The target, cell division ATP-binding protein FtsE: MPNVVEARDLSLSYEKGHTVIEKANFNIRKGEFVFITGPSGSGKSTLLKSMYGSIKPTFGLLKVGELDLNTVSTSNLQELRTHLGIVFQDYKLVNEWTVAKNVALPLMIAGYSMDLQQTQVQRLLKHVKLGDYANRYPFELSGGEQQRVGVARALAKNPMMILADEPTGNLDDYSSNVIWDLLENACVQLQTTVVVVTHKIPMVFSLPYRHLILENKGVYEVH

The starting design, an 88-residue minibinder: MTIQELAEQGNYVEAKKRLDEAYENGMDKKEFQEQAKEILLIMIKQGIENMTKDDIKVLASVAIDAEELDKEVLQKGYKLLEQAIRNQ

The predicted pose of the binder on its target:
């Protein structure tokens, strides 16, 4: 399977002089499910942000979807981002928008007609078991429901890769299992590459997965 | 300071507040939508580098307020909003 992420001698800093990743070498292939773990402050979120171009490498190579993120143009980075879905621990829904409009955001960016947007949003909401929620607002939703809206938004354009930052960190066990099932489904049914940053891998995870550990500024695979 | 001048200085929250107050005090709907579009255009030009969480709320609001006016401007606004959300 082709690489979706390739890192060679990669170094990252979250601000000037604060290197969190140093000389990392790893790849992530299409259709893989990957967990990235490490202690607080180990650079998990920094690594994830680098994969969608929010943080540029200080040294080495980082390629995502065939693009070298150290040299990518603004235009090409924006195009890459349309193929990425992101699930945030704190949801990052637009509170002033309906659930439907939040899920539609990637479709609006892509210029989909209103009819196609409505059709896809209804399908996605039904998929995440929020079919009757289109006209509600985020403040009317539980945390688990908000995260399912976030997953629906992330899936809206059938992304090449989903990047999830502690996607169940604020959820009870039942809500967490729903989110894991949705991410597993994306990997199995759509061959979506899924990368999850988390402190702990769920005990009842049912797919083959790769495990990368951030430790001592390095990135190491657990075999 | 005018609404436009506030937005140009990066004070989007105050610009939007004054626009909303003007509408409540009798500004007609077309002018309200055009002023929202002007704030949106300024935000697009300035980019996300210095946006706070409250600025992102303004961006989402003015994108809705101006959504009937100019499809290309709106697509740029939606792209900016997604970029801002992801950069937090």
């Amino acid at each position: 399977m082709p690489n979706v992420v390739e890192a060679r001698d990669l170094s990252l800093s979250y601000e000037k002089g604060h290197t969190v990743i140093e000389k990392a070498n790893f790849n992530i292939r299409k259709g893989e499910f990957v967990f990235i773990t490490g202690p607080s402050g180990s650079g998990k979120s920094t690594l994830l942000k680098s994969m969608y171009g929010s943080i540029k490498p200080t040294f080495g190579l980082l390629k995502v979807g065939e693009l070298d993120l150290n040299t990518v143009s603004t235009s090409n980075l924006q195009e890459l981002r349309t193929h990425l879905g992101i699930v945030f621990q704190d949801y990052k829904l637009v509170n002033e928008w309906t659930v439907a409009k939040n899920v539609a955001l990637p479709l609006m960016i892509a210029g989909y007609s209103m009819d196609l947007q409505q059709t896809q949003v209804q399908r996605l909401l039904k998929h995440v078991k929020l079919g009757d929620y289109a006209n509600r607002y985020p403040f009317e939703l539980s945390g688990g429901e908000q995260q399912r809206v976030g997953v629906a938004r992330a899936l809206a354009k059938n992304p090449m890769m989903i990047l999830a930052d502690e996607p169940t960190g604020n959820l009870d066990d039942y809500s967490s299992n729903v989110i894991w099932d949705l991410l597993e489904n994306a990997c199995v049914q759509l061959q979506t590459t899924v990368v999850v940053v988390t402190h702990k891998i769920p005990m009842v995870f049912s797919l083959p997965y790769r495990h990368l550990i951030l430790e001592n500024k390095g990135v190491y695979e657990v075999h | 300071m005018t609404i436009q001048e506030l937005a140009e200085q990066g004070n989007y929250v105050e610009a939007k507040k004054r626009l909303d107050e003007a509408y409540e005090n009798g500004m007609d709907k077309k002018e309200f939508q055009e002023q929202a579009k002007e704030i949106l255009l300024i935000m697009i030009k300035q980019g996300i580098e210095n946006m706070t969480k409250d600025d992102i709320k303004v961006l989402a609001s003015v994108a809705i307020d101006a959504e009937e006016l100019d499809k290309e401007v709106l697509q740029k606004g939606y792209k900016l909003l997604e970029q801002a959300i992801r950069n937090q």

The site on FtsE combined helix, strand and loop residues, and the binder met it mainly with its fourth and fifth helices. Helix 4 lay against the target's Glu96, Trp97 and Lys101. Helix 5 ran from the target's Ile109, Met108 and Trp97 across to its Lys92, Phe88 and Tyr52. All the structures and binding effects described here were computed, and none was measured.

Round 1 tried p.Glu82Arg, reversing the charge of a helix 5 residue that rested against the target's Ile109. The mutation was predicted to destabilize the complex, and the starting design remained the parent, the best variant so far. No reliable binding pose emerged, so there were no new contacts to explain the loss.

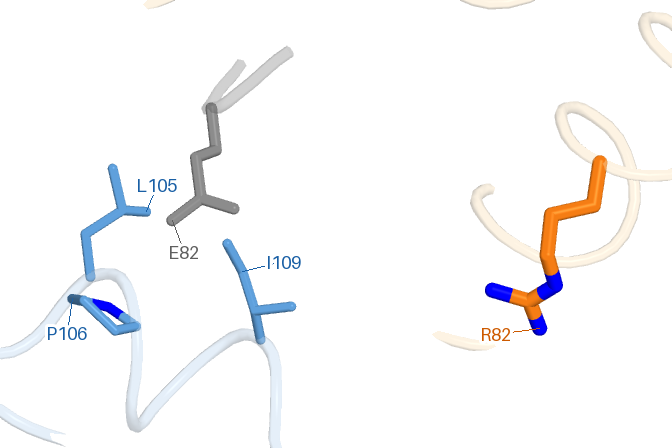
Close-up of p.Glu82Arg laid onto the parent's pose, with the old side chain in gray, the new one in orange, and the target's Leu105, Pro106 and Ile109 in blue. Only one of the repeated predictions is pictured each time, with dashes for its possible hydrogen bonds; the text goes by what most predictions agree on, which may be fewer bonds.

In round 2, p.Tyr78Asn replaced a helix 5 tyrosine that touched the target's Trp97, Met108 and Ile109. The variant was predicted to bind worse and was dropped. Its placement was uncertain, but a small, polar asparagine probably could not cover these nonpolar side chains as an aromatic ring had.

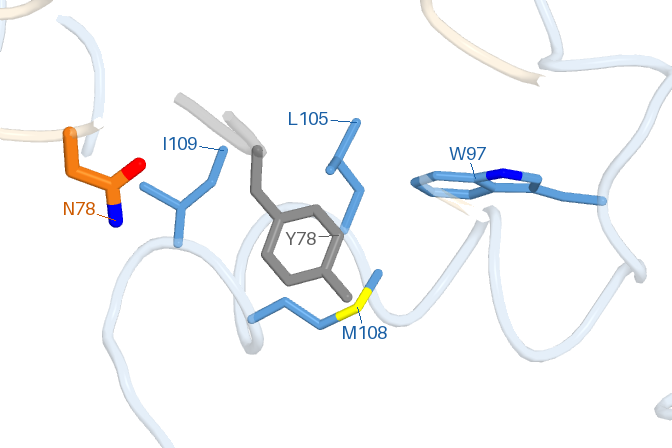
p.Tyr78Asn overlaid on the parent's pose, with the target's Trp97, Leu105, Met108 and Ile109.

Round 3 made p.Gln88Phe at the binder's C-terminus, where glutamine leaned on the target's Lys92. The change was computed to be roughly neutral, so the parent stayed. Phe88 hydrogen-bonded to Lys92 through its backbone, which suggested that the ring itself added little.

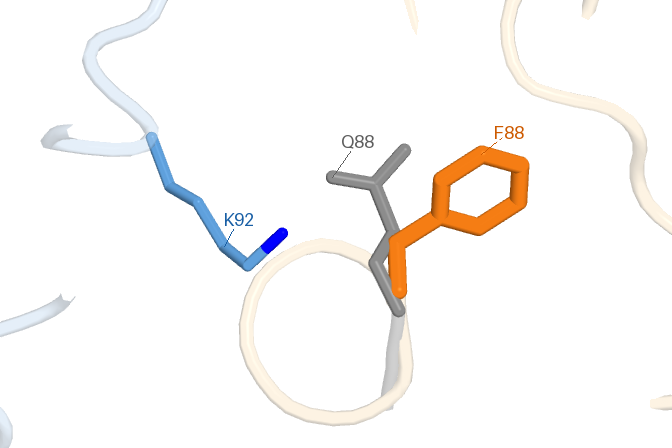
p.Gln88Phe beside the target's Lys92.

Round 4 introduced p.Glu72Tyr at a helix 5 position with no lasting contact with the target. It was inferior by the score and was not kept. The variant could not be placed with confidence, and the contacts offered no explanation.

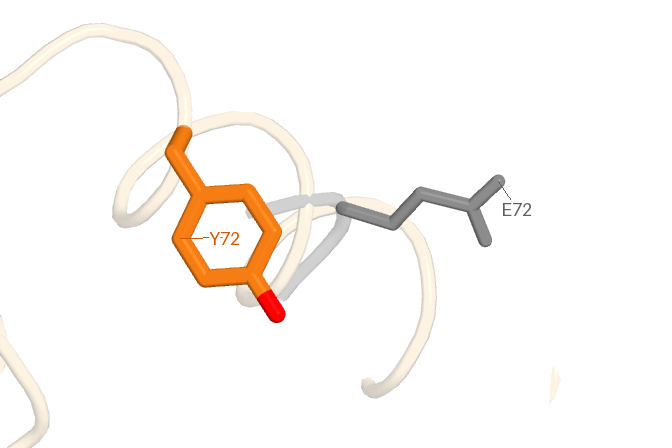
p.Glu72Tyr overlaid on the parent's pose, with no target residue near enough to draw.

Round 5 returned to the binder glutamate that touched the target's Ile109, this time with p.Glu82Tyr. The mutation was predicted to stabilize the complex and entered the parent. Tyrosine kept the Ile109 contact and also reached the target's Leu105 and Arg153. A broad, uncharged ring likely suited this largely nonpolar patch better than either glutamate or arginine.

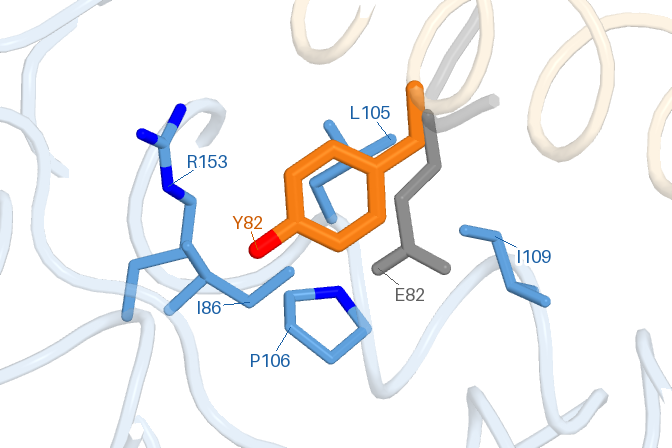
p.Glu82Tyr with the target's Ile86, Leu105, Pro106, Ile109 and Arg153.

In round 6, p.Ala60Thr altered a helix 4 alanine that sat against the target's Trp97 and hydrogen-bonded to it through the binder's backbone. This was computed to be unfavorable, and alanine stayed. There was no trustworthy pose to inspect, though threonine's branched side chain may have been too bulky for so close an approach.

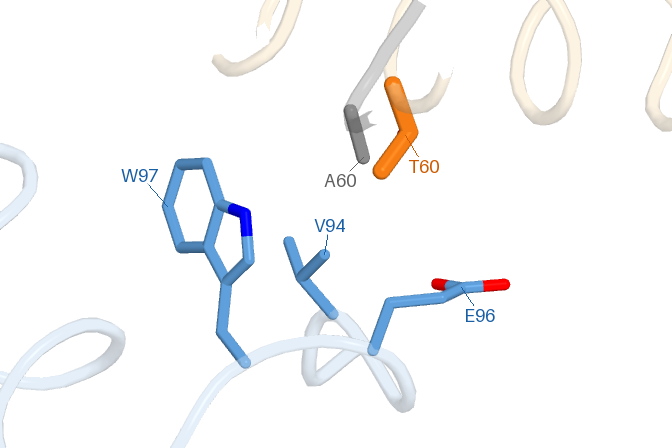
p.Ala60Thr with the target's Val94, Glu96 and Trp97.

Round 7 tested p.Ile85Glu on helix 5, where isoleucine lay against the target's Lys92. It was expected to reduce affinity sharply and was discarded. Glutamate beside lysine might look like a salt bridge in the making, but the variant had no convincing pose. The position plausibly needed nonpolar bulk, since partly burying a charge carries a steep cost in lost hydration.

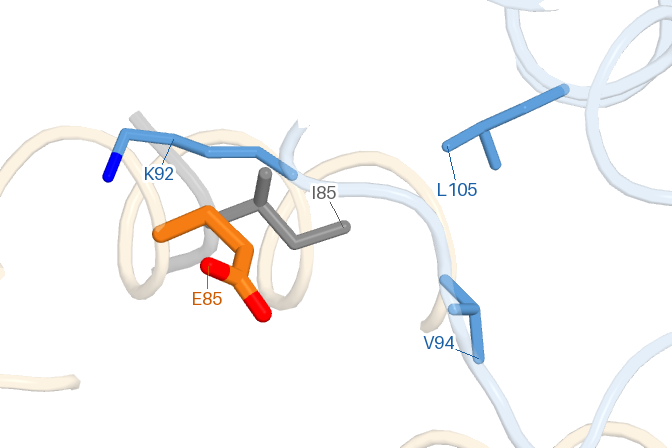
p.Ile85Glu overlaid on the parent's pose, with the target's Lys92, Val94 and Leu105.

Round 8 brought p.Arg86Leu, near the end of helix 5. The arginine touched the target's Tyr52, Arg81, Ile86 and Phe88, with its positive charge close to that of Arg81. The variant was predicted to bind better and became the parent. Leucine touched the same residues, probably preserving the packing while removing the repulsion. Elsewhere, the binder's Gln83 gained packing and a hydrogen bond with the target's Arg81, and its Gln75 met the target's Gly111, while its Tyr82 lost touch with the target's Arg153.

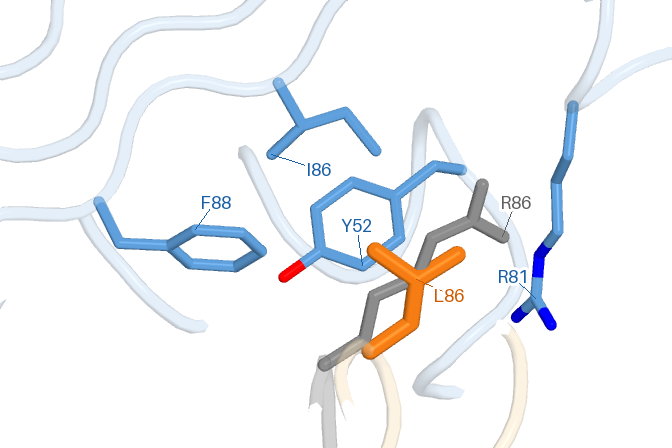
p.Arg86Leu among the target's Tyr52, Arg81, Ile86 and Phe88.

In round 9, p.Ala63Leu enlarged a helix 4 residue that made no consistent contact with the target. It was expected to enhance affinity greatly and was carried forward with Tyr82 and Leu86. The new leucine reached the target's Trp97, and the binder's Gln75 shifted its packing from the target's Gly111 to Ile109. The likely gain came from covering more of the tryptophan's large ring, across a gap that alanine was too short to span.

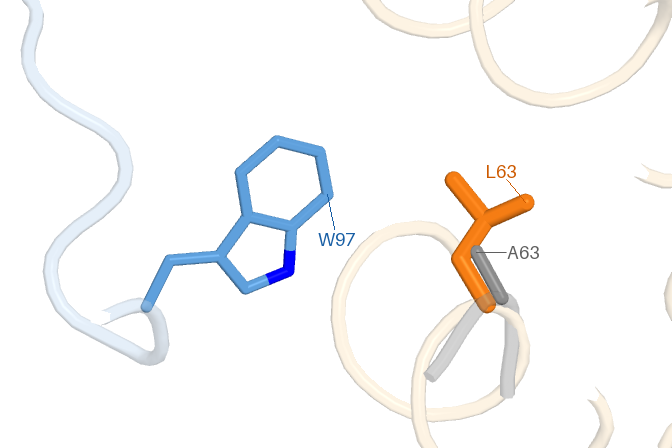
p.Ala63Leu beside the target's Trp97.

Round 10 changed the next residue with p.Ile64Met, where isoleucine already touched the target's Trp97. The variant was inferior by the score and was set aside. Methionine touched Trp97 too, so the contacts did not account for the difference. Its more flexible chain may have cost more to hold in place.

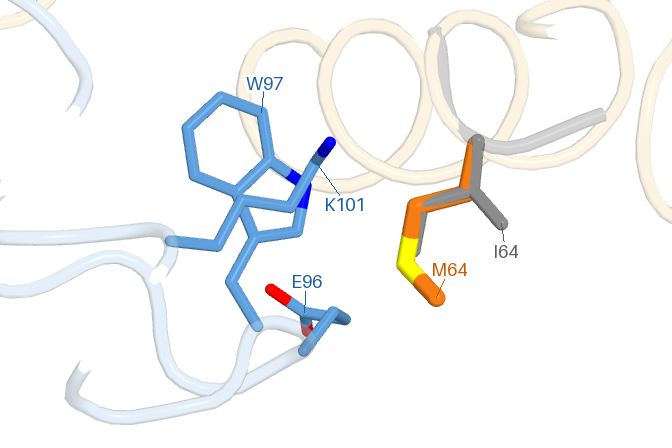
p.Ile64Met with the target's Glu96, Trp97 and Lys101.

Round 11 tried p.Ala60Leu, again replacing the alanine that sat against and hydrogen-bonded to the target's Trp97. It was predicted to destabilize the complex severely, and the parent was unchanged. Leucine touched the target's Val94 and Trp97, but the backbone hydrogen bond disappeared. The binder's Leu63 and Ile64 came off Trp97, and its Lys57 left the target's Glu96. New helix 5 contacts, including a salt bridge from the binder's Lys79 to the target's Glu79, did not compensate. Together with the threonine result, this suggested that extra bulk at position 60 wedged helix 4 away from the target.

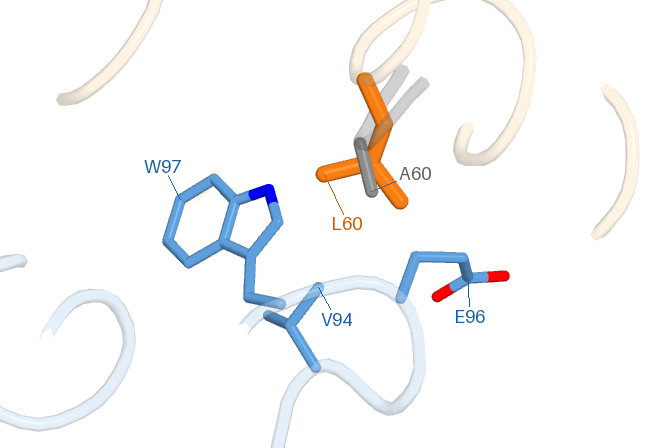
p.Ala60Leu with the target's Val94, Glu96 and Trp97.

In round 12, p.Ser61Lys replaced a helix 4 serine that only grazed the target's Glu96. The mutation was computed to be favorable and joined the parent. Lysine lay against Glu96, while the binder's Gln83 lost its hydrogen bond to the target's Arg81. Greater reach and an opposite charge probably helped, although no salt bridge was seen.

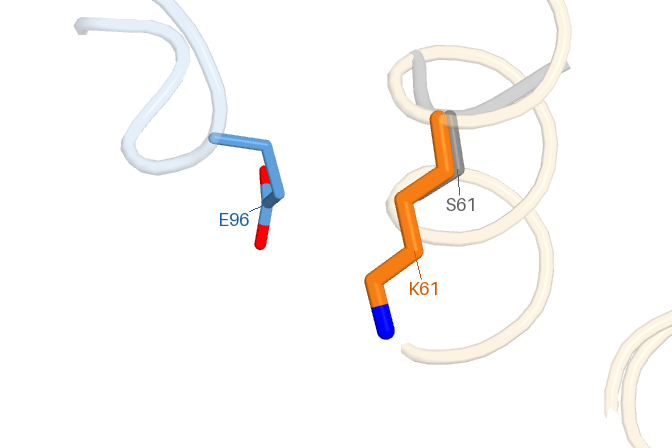
p.Ser61Lys beside the target's Glu96.

Round 13 made p.Lys61His, exchanging the lysine that now rested on the target's Glu96. This was expected to reduce affinity, so lysine was retained. Histidine still touched Glu96, and the hydrogen bond from the binder's Gln83 to the target's Arg81 returned, but the binder's Leu86 lost a backbone hydrogen bond to the target's Ser54. Like serine, histidine is shorter than lysine and largely uncharged, which may have made it a poorer partner for glutamate.

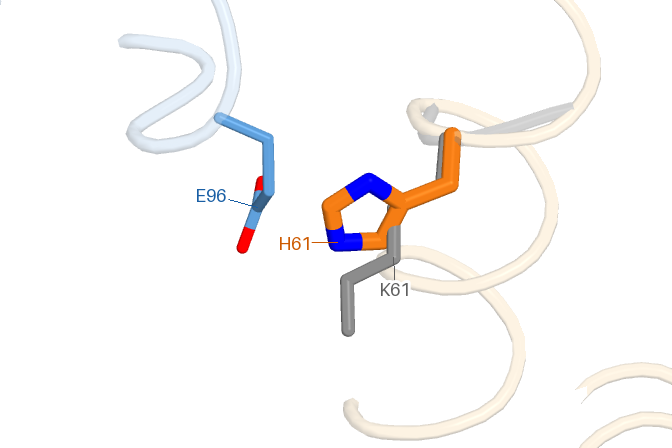
p.Lys61His beside the target's Glu96.

Round 14 tested p.Leu86Asp. The leucine nestled among the target's Tyr52, Arg81, Ile86 and Phe88, with its backbone bonded to the target's Ser54. The variant was predicted to bind far worse and was rejected. Aspartate formed a salt bridge with Arg81 and still touched Tyr52, but gave up Ile86, Phe88 and the Ser54 bond. Even with a new hydrogen bond from the binder's Tyr82 to Arg81, the charge pair apparently could not replace the nonpolar packing.

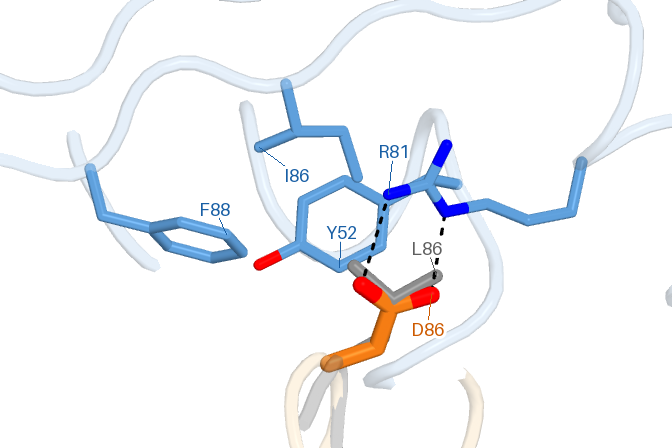
p.Leu86Asp among the target's Tyr52, Arg81, Ile86 and Phe88.

In round 15, p.Leu86Arg put the starting residue back in place of that same leucine, amid the target's Tyr52, Arg81, Ile86 and Phe88. The change was computed to be unfavorable, and leucine stayed. Arginine touched Ile86 and Phe88 and made hydrogen bonds with the target's Tyr52 and Leu84, but again brought its charge close to Arg81. Its long chain preserved packing that aspartate had lost, which may explain the milder penalty.

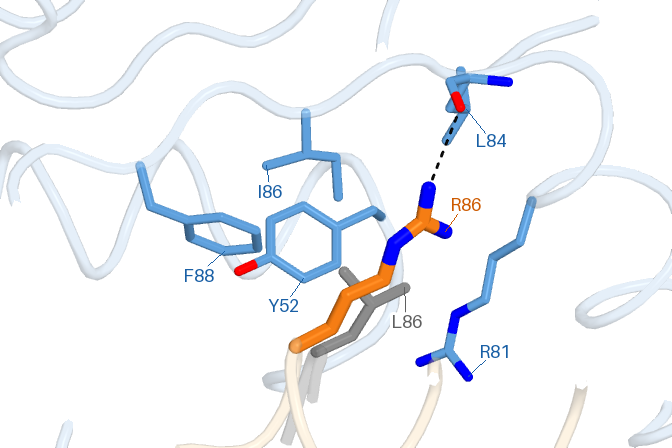
p.Leu86Arg with the target's Tyr52, Arg81, Leu84, Ile86 and Phe88.

Round 16 introduced p.Lys79Glu, reversing the charge of a helix 5 residue that touched the target's Ile109. Predicted binding was essentially unchanged, and the parent was kept. Glutamate held on to Ile109 and also met the target's Gln78, suggesting that the sign of the charge mattered little here.

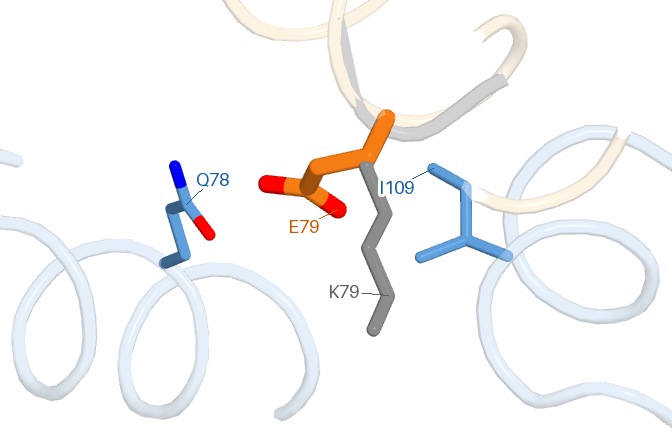
p.Lys79Glu with the target's Gln78 and Ile109.

The best design of the series was p.Ser61Lys + p.Ala63Leu + p.Glu82Tyr + p.Arg86Leu. It was predicted to bind far better than the starting design, and its interface was modelled with confidence.

Its sequence: MTIQELAEQGNYVEAKKRLDEAYENGMDKKEFQEQAKEILLIMIKQGIENMTKDDIKVLAKVLIDAEELDKEVLQKGYKLLYQAILNQ

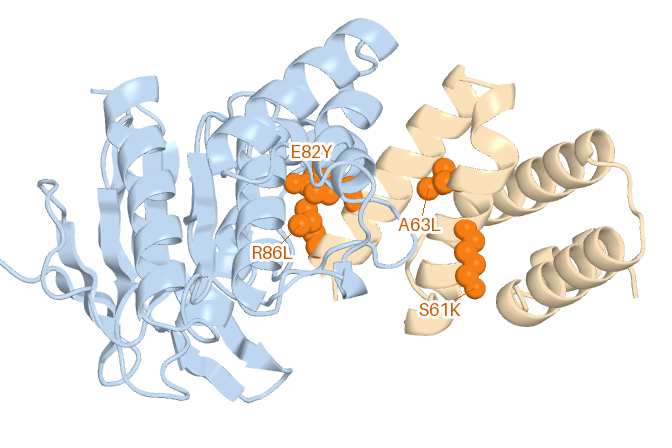
The whole final complex, with FtsE in pale blue, the binder in pale orange, and the side chains that differ from the start as orange spheres.

The predictions favored a binder that surrounded the target's Trp97 with nonpolar side chains of the proper size. On the binder, that meant a small alanine at 60, leucine at 63 and isoleucine at 64, joined from helix 5 by Tyr78 and the untested Leu81. They also favored tyrosine at 82 against the target's Leu105 and Ile109, isoleucine at 85 against its Phe88 and Lys92, and leucine at 86 among its Tyr52, Ile86 and Phe88. Charge fitted best beside these patches, with the binder's Lys61 near the target's Glu96 and its untested Glu67 paired with the target's Lys101, while binder positions 79 and 88 tolerated the substitutions tried. The predictions argued against added bulk at 60, a small polar residue at 78, tyrosine at 72, and charged side chains at 82, 85 or 86, even where an opposite charge on the target lay close by.